# Mutating a nanobody against a Pseudomonas helix-turn-helix protein

The target was a helix-turn-helix domain-containing protein from Pseudomonas.

Target sequence: MSKLVRLTHACLSEIITLSPPYNPLEKLSTREVEVLKWVADGKTGEVIGKVLCVTERTVTHHTVNIMQKLNATNKTAAAVKAALLGII

Starting nanobody, numbered sequentially rather than by an antibody scheme: QVQLQESGGGLVQSGGSLRLSCAASRNISIFYMMGWYRQAPGNQRELVASIFDDGEIEYVDSVKGRFTISRDIAENTVYLQMNSLNPEDTAVYYCKGIELRGDSMRQYWGKGTQVTVSS

The predicted pose of the binder on its target:
């Protein structure tokens, strides 16, 4: 748990010396965090696209990237992991 | 339950070319995305190129203009044509497929093929 929290804050200099330079938990982009917050709120990709003024396919692309970065097999798992890590 | 098998790796001199193949045991049209990743010794696995179900293609900046991803749906195969290779391209190359089912994602990995570029 603490190691995952440190990975979400990987830009912190004090933690970098204890972690490898390539961490499986990549940092989410600002847009990906926005998408994930709406996913955590239970919104569909269609609704998220309307809210963010992008296509549903663009939302799917972000959601797939989020799931890969968080090593999550579904949207719910991604949202839970992000919440536990303090990302959302 | 999809098996992915890479082939076409080997030793090549700097400036040379290789073509990697990734054969799938099932119809590759099930994949939202297929892609090539690579892992050099001591590094994490990184994306190289991806092709999406609508034919859209993405490359990492370091390979743009040198590598070309393509697919042949009839042959259930994805290819990576690698030109102008340099020693920094030395890595194990992995094929990946992503299948989407509703809110779920399944990931399929090949076992990898070694590419070694000598100076």
């Amino acid at each position: 748990m603490s190691k995952l929290v440190r990975l979400t804050h990987a830009c912190l200099s004090e933690i970098i010396t204890l972690s490898p330079p390539y961490n499986p938990l990549e940092k989410l982009s600002t847009r990906e965090v926005e998408v994930l917050k709406w996913v955590a709120d239970g919104k569909t990709g269609e609704v998220i696209g309307k809210v963010l003024c992008v296509t549903e396919r663009t939302v799917t692309h972000h959601t797939v990237n989020i799931m890969q970065k968080l090593n999550a097999t579904n949207k719910t798992a991604a949202a839970v992991k992000a919440a536990l890590l303090g990302i959302i | 339950q999809v098996q992915l098998q890479e082939s076409g790796g080997g030793l090549v001199q700097s400036g040379g070319s290789l073509r990697l193949s990734c054969a799938a045991s099932r119809n590759i049209s099930i994949f939202y995305m297929m892609g090539w990743y690579r892992q050099a010794p001591g590094n994490q696995r990184e994306l190289v190129a991806s092709i999406f179900d609508d034919g859209e293609i993405e490359y990492v900046d370091s390979v743009k203009g040198r590598f070309t991803i393509s697919r042949d749906i009839a042959e259930n195969t994805v290819y990576l044509q690698m030109n102008s290779l340099n020693p920094e391209d030395t890595a194990v190359y992995y094929c990946k497929g992503i299948e989407l089912r509703g809110d779920s994602m399944r990931q399929y990995w090949g076992k990898g093929t070694q590419v070694t570029v000598s100076s």

Every structure and binding outcome here came from computation rather than experiment.

## Along the target's helix from R57 to Q68

We began in the binder's CDR1 with Y32F, which likely tied with the starting design on predicted binding. Tyrosine had rested against the target's T60 and V64, and phenylalanine kept both while adding H61. The hydroxyl therefore seemed dispensable, but removing it earned nothing, and Y32 stayed.

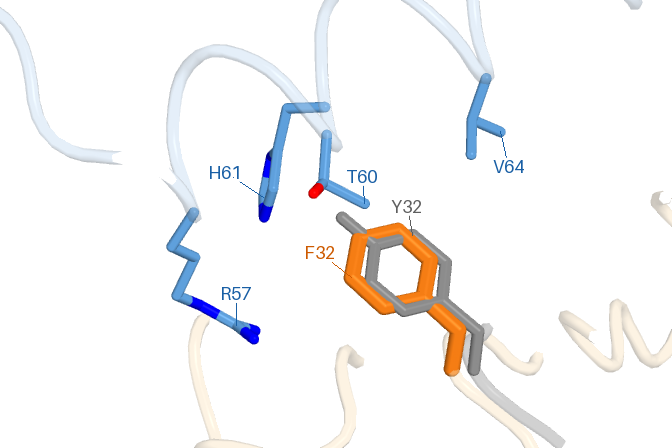
Y32F beside target R57, T60, H61 and V64, with the old side chain gray, the new one orange and target residues blue. These views use one predicted model apiece and draw its polar contacts as dashes; a bond that most other predictions lack is treated as absent in the text.

The computed verdict on E56Y, in CDR2, was reduced binding. Glutamate had only grazed the target's R57, yet with tyrosine the binder could not be placed reliably. A negative charge near that arginine may have mattered even without close contact.

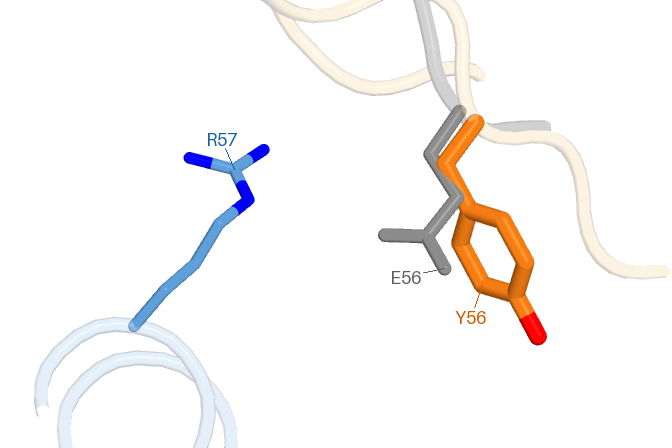
E56Y with the target's R57.

Put simply, K96N in CDR3 was predicted to make the binder stick less tightly. Lysine had formed a hydrogen bond with the target's Q68, and the mutant's position was uncertain. Asparagine can form hydrogen bonds too, but it was probably too short to make this one.

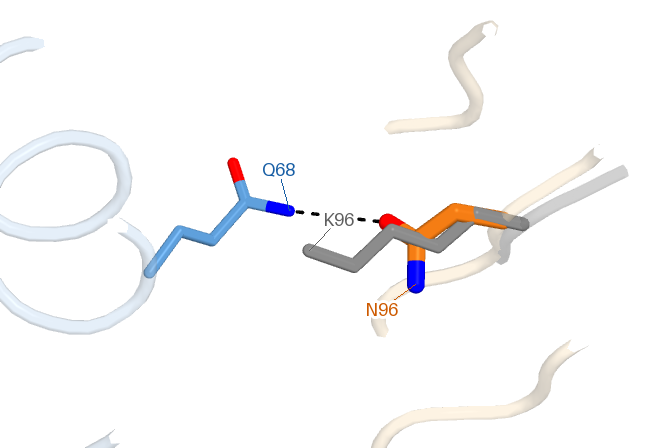
K96N with the target's Q68.

From what the model said, D54R in CDR2 likely enhanced binding. This was surprising, because it traded a salt bridge with the target's R57 for two positive charges side by side. However, the new arginine still lay against R57, and the binder's E56 now made a salt bridge to it, which may have paid for the repulsion. D54R became the best design so far.

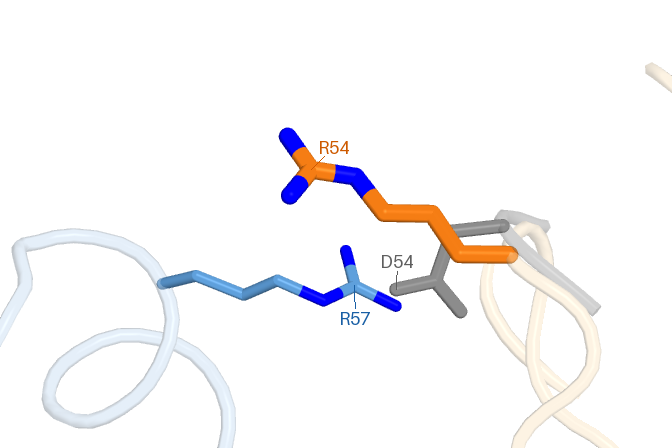
D54R with the target's R57.

## Facing the target's P20 and P21

Against the best design so far, E58Y in CDR2 likely won on predicted binding. Glutamate had no lasting partner, whereas tyrosine settled onto the target's P20 and P21, a familiar pairing of aromatic and proline rings.

The binder's framework engaged the same loop: its Y37 gained a hydrogen bond to the backbone of target Y22 and contact with P24, and its Q44 reached target L25. These gains apparently outweighed losing Y37's hydrogen bond to target Q68 and binder I98's contact with target V64. We carried D54R+E58Y forward.

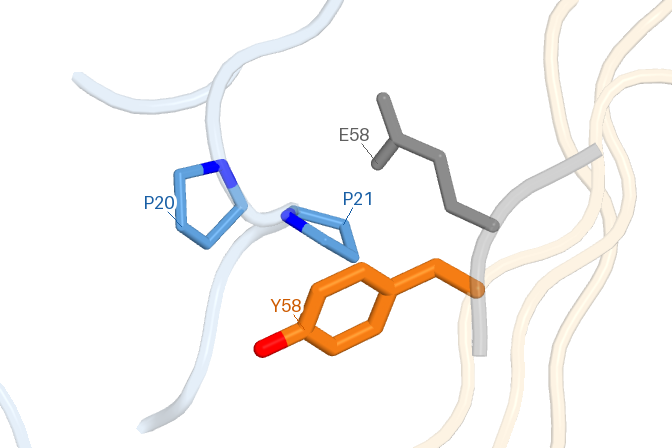
E58Y with the target's P20 and P21.

For Y58L, the computed verdict was greatly reduced binding. Leucine failed to hold the target's prolines, binder Y37 lost its bond to target Y22 and its contact with P24, and binder E46 left target L25. Being hydrophobic was apparently not enough here.

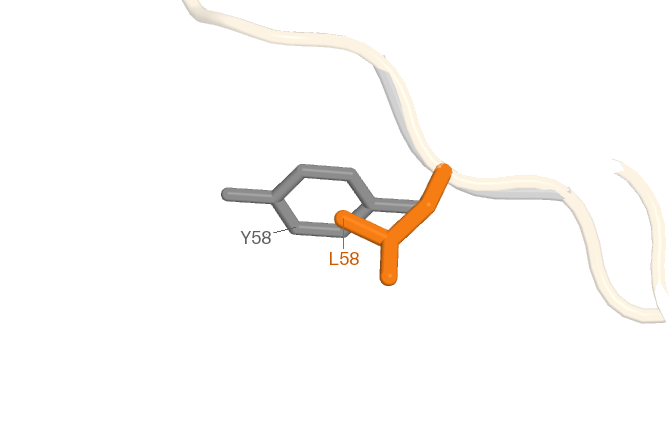
Y58L, with the old binder laid onto the new pose and no target residue close enough to draw.

## Opposite the target's R57

The reversal R54D was expected to make the binder stick far less tightly. Arginine had leaned on the target's R57, and restoring aspartate left no dependable binding arrangement. This design was simply the start plus E58Y, so the tyrosine's benefit appeared to depend on the binder's R54.

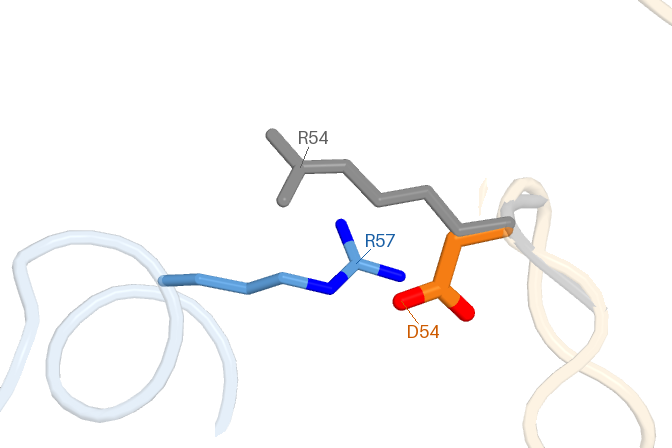
R54D laid onto the earlier design's pose, with the target's R57.

## CDR3 and the loop around target T73

From what the model said, M105Q in CDR3 likely diminished binding. Glutamine preserved the backbone hydrogen bond with the target's T73 and the contact with M67, but lost methionine's contact with Q68. The flexible, nonpolar methionine probably fitted this end of the helix better than an amide did.

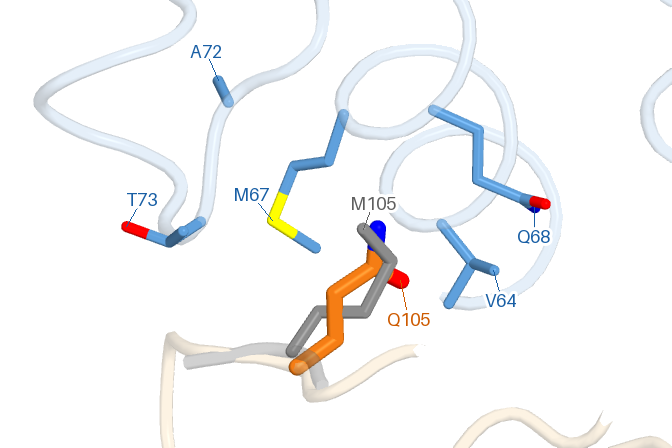
M105Q among the target's V64, M67, Q68, A72 and T73.

Next door, S104K likely tied with the best design so far on predicted binding. Serine had brushed the target's T73 and N74, and lysine brushed only T73. Binder D103 also lost its backbone hydrogen bond and packing with target K75, and the contacts did not explain why that cost so little. S104 stayed.

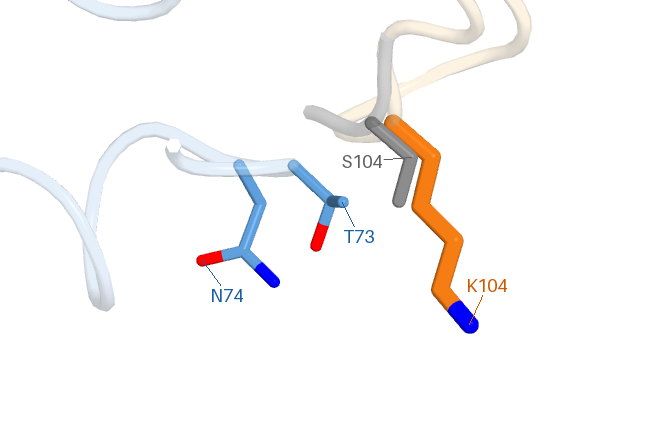
S104K with the target's T73 and N74.

## Back at the proline loop

The computed verdict on Y58D was sharply reduced binding. Aspartate made no lasting contact, and binder Y37 lost its hold on the target's Y22 and P24, hydrogen bond included. A short, charged side chain presumably offered little to the nonpolar proline rings.

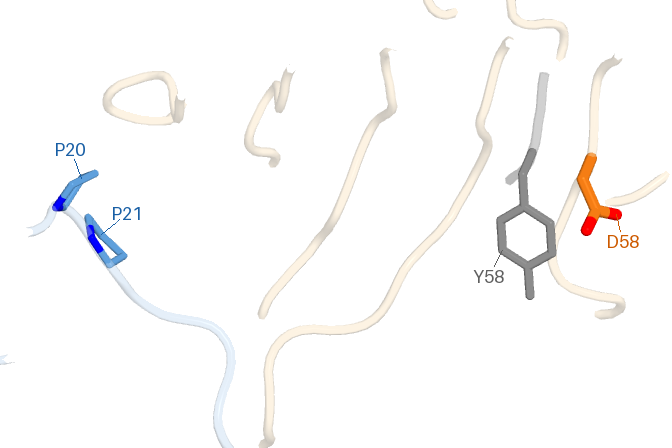
Y58D with the target's P20 and P21.

Put simply, Y58V was predicted to loosen the binder's grip. Valine missed the prolines too, while binder E46 lost target L25, and binder L47 lost its packing and backbone hydrogen bond with target N23. Every replacement for Y58 had also cost framework contacts, suggesting that its ring helped seat this whole face. The contacts left unclear why valine did less harm than leucine.

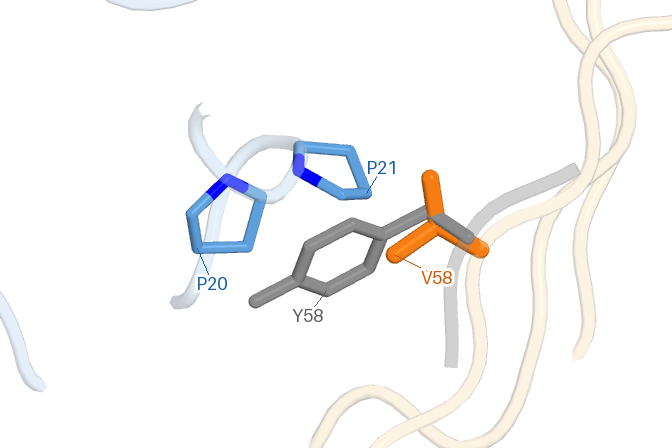
Y58V with the target's P20 and P21.

## The CDRs against the target's helix

According to the model, Q107H in CDR3 likely diminished binding a great deal. Glutamine had only skimmed the target's Q68, yet with histidine the binder had no reliable placement. So light a contact did not explain so large a loss.

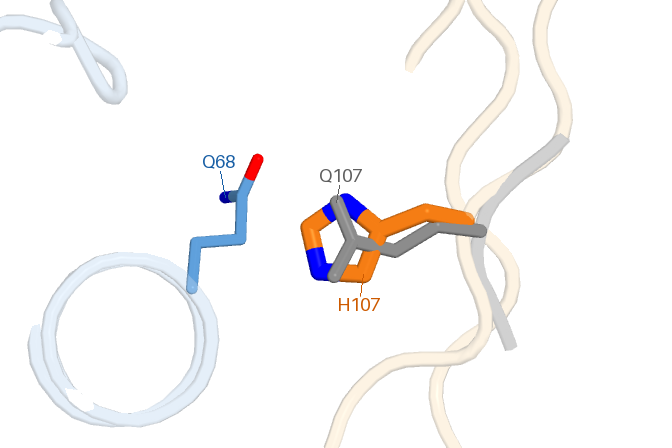
Q107H laid onto the earlier design's pose, with the target's Q68.

Against the best design so far, still D54R+E58Y, D53S in CDR2 likely lost heavily on predicted binding. Aspartate had formed a salt bridge with the target's R57, which neutral serine cannot do, and the modelled complex became uncertain. That negative charge may have been especially useful with the binder's R54 so close to R57.

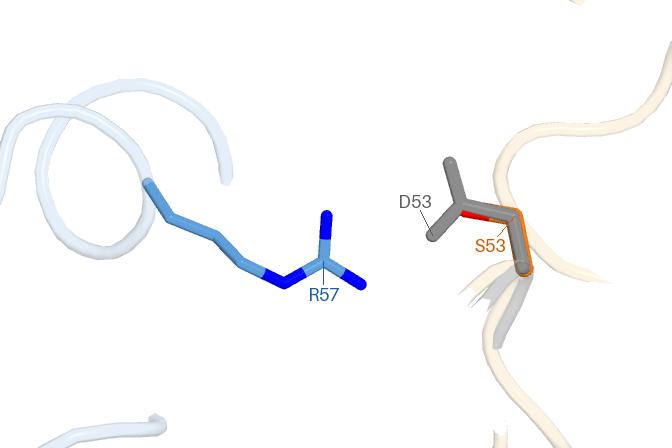
D53S laid onto the earlier design's pose, with the target's R57.

The computed verdict on R54Y was much weaker binding. Where arginine had lain against the target's R57, tyrosine gave no trustworthy pose. Neither an acid nor a large aromatic had managed to replace it, so something particular to arginine, perhaps its long reach and flat tip, seemed to matter.

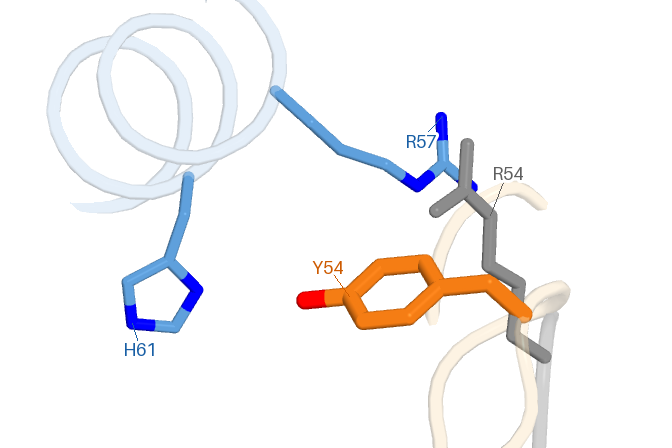
R54Y with the target's R57 and H61.

Back in CDR1, Y32W was expected to leave the binder sticking about as tightly as before. By now tyrosine touched the target's T60, H61 and V64, with a hydrogen bond to H61. Tryptophan covered the same residues without that bond. As with phenylalanine, an aromatic surface seemed sufficient, and Y32 was kept.

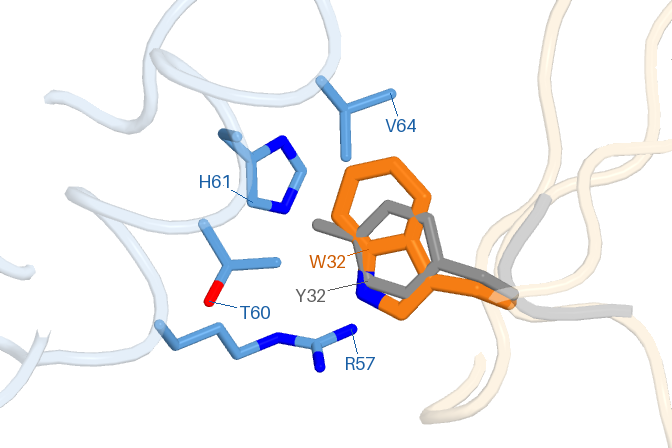
Y32W beside the target's R57, T60, H61 and V64.

From what the model said, L100P in CDR3 likely diminished binding severely. Leucine had made a hydrophobic contact with the target's V64, and the proline mutant could not be positioned with confidence. Proline both shortens the side chain and constrains the backbone, so lost packing or a distorted loop could have been responsible.

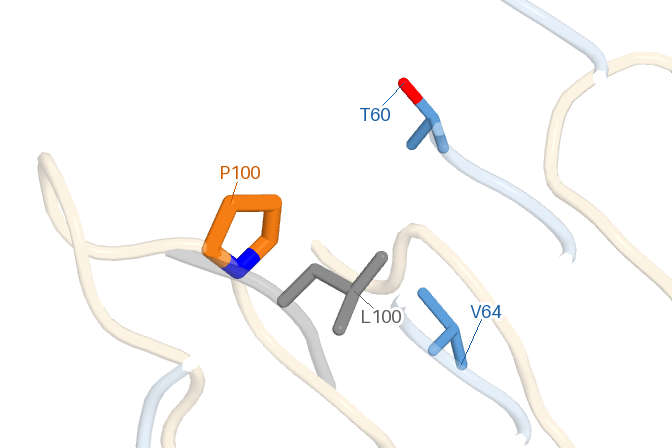
L100P laid onto the earlier design's pose, with the target's T60 and V64.

Against the best design so far, M33E in CDR1 likely won on predicted binding. Methionine had made no consistent contact, while glutamate lightly touched the target's P21, V64 and Q68, between loop and helix. Binder E56 meanwhile lost a contact with target L18. These small shifts did not explain the gain, but M33E was carried forward.

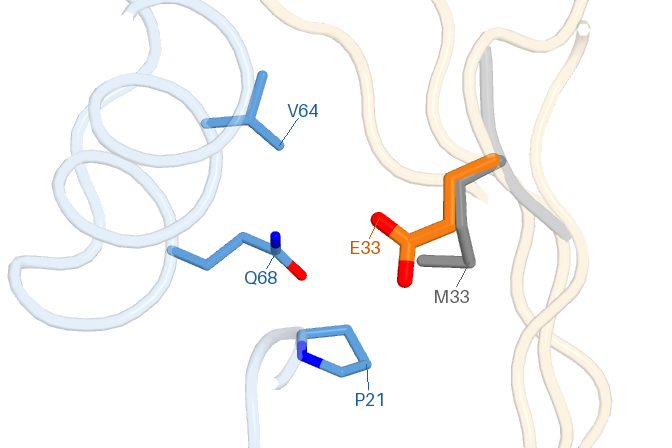
M33E with the target's P21, V64 and Q68.

## The whole interface

The best design overall was M33E+D54R+E58Y, predicted to bind far better than the start, with a confidently modelled interface.

Its sequence: QVQLQESGGGLVQSGGSLRLSCAASRNISIFYEMGWYRQAPGNQRELVASIFDRGEIYYVDSVKGRFTISRDIAENTVYLQMNSLNPEDTAVYYCKGIELRGDSMRQYWGKGTQVTVSS

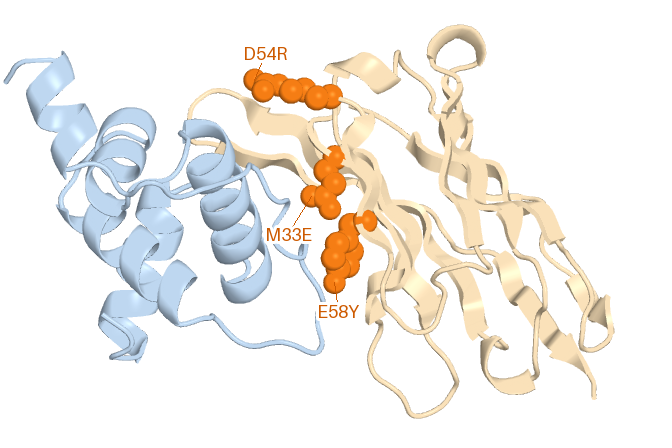
The whole final complex, with the target pale blue, the binder pale orange and side chains that differ from the start as orange spheres.

So what did this target want from a binder? At its P20 and P21, the predictions favored tyrosine at binder position 58 over acidic or aliphatic side chains, with the framework's Y37, Q44, E46 and L47 lining the same loop. Around target R57, they favored the binder's acidic D53 and E56 together with R54, despite that arginine's like charge.

Further along the helix, they favored an aromatic at binder position 32 and leucine at 100 against target V64, the long hydrogen-bond donor K96 for target Q68, and the nonpolar M105 over target M67 and Q68, its backbone paired with T73. They also preferred the binder's E33 and Q107, for reasons the contacts left open.

The changes they counselled against were removing the ring at 58, neutralizing the acids near target R57, replacing R54 once Y58 was present, shortening K96, making position 105 polar, and putting proline at 100 or histidine at 107.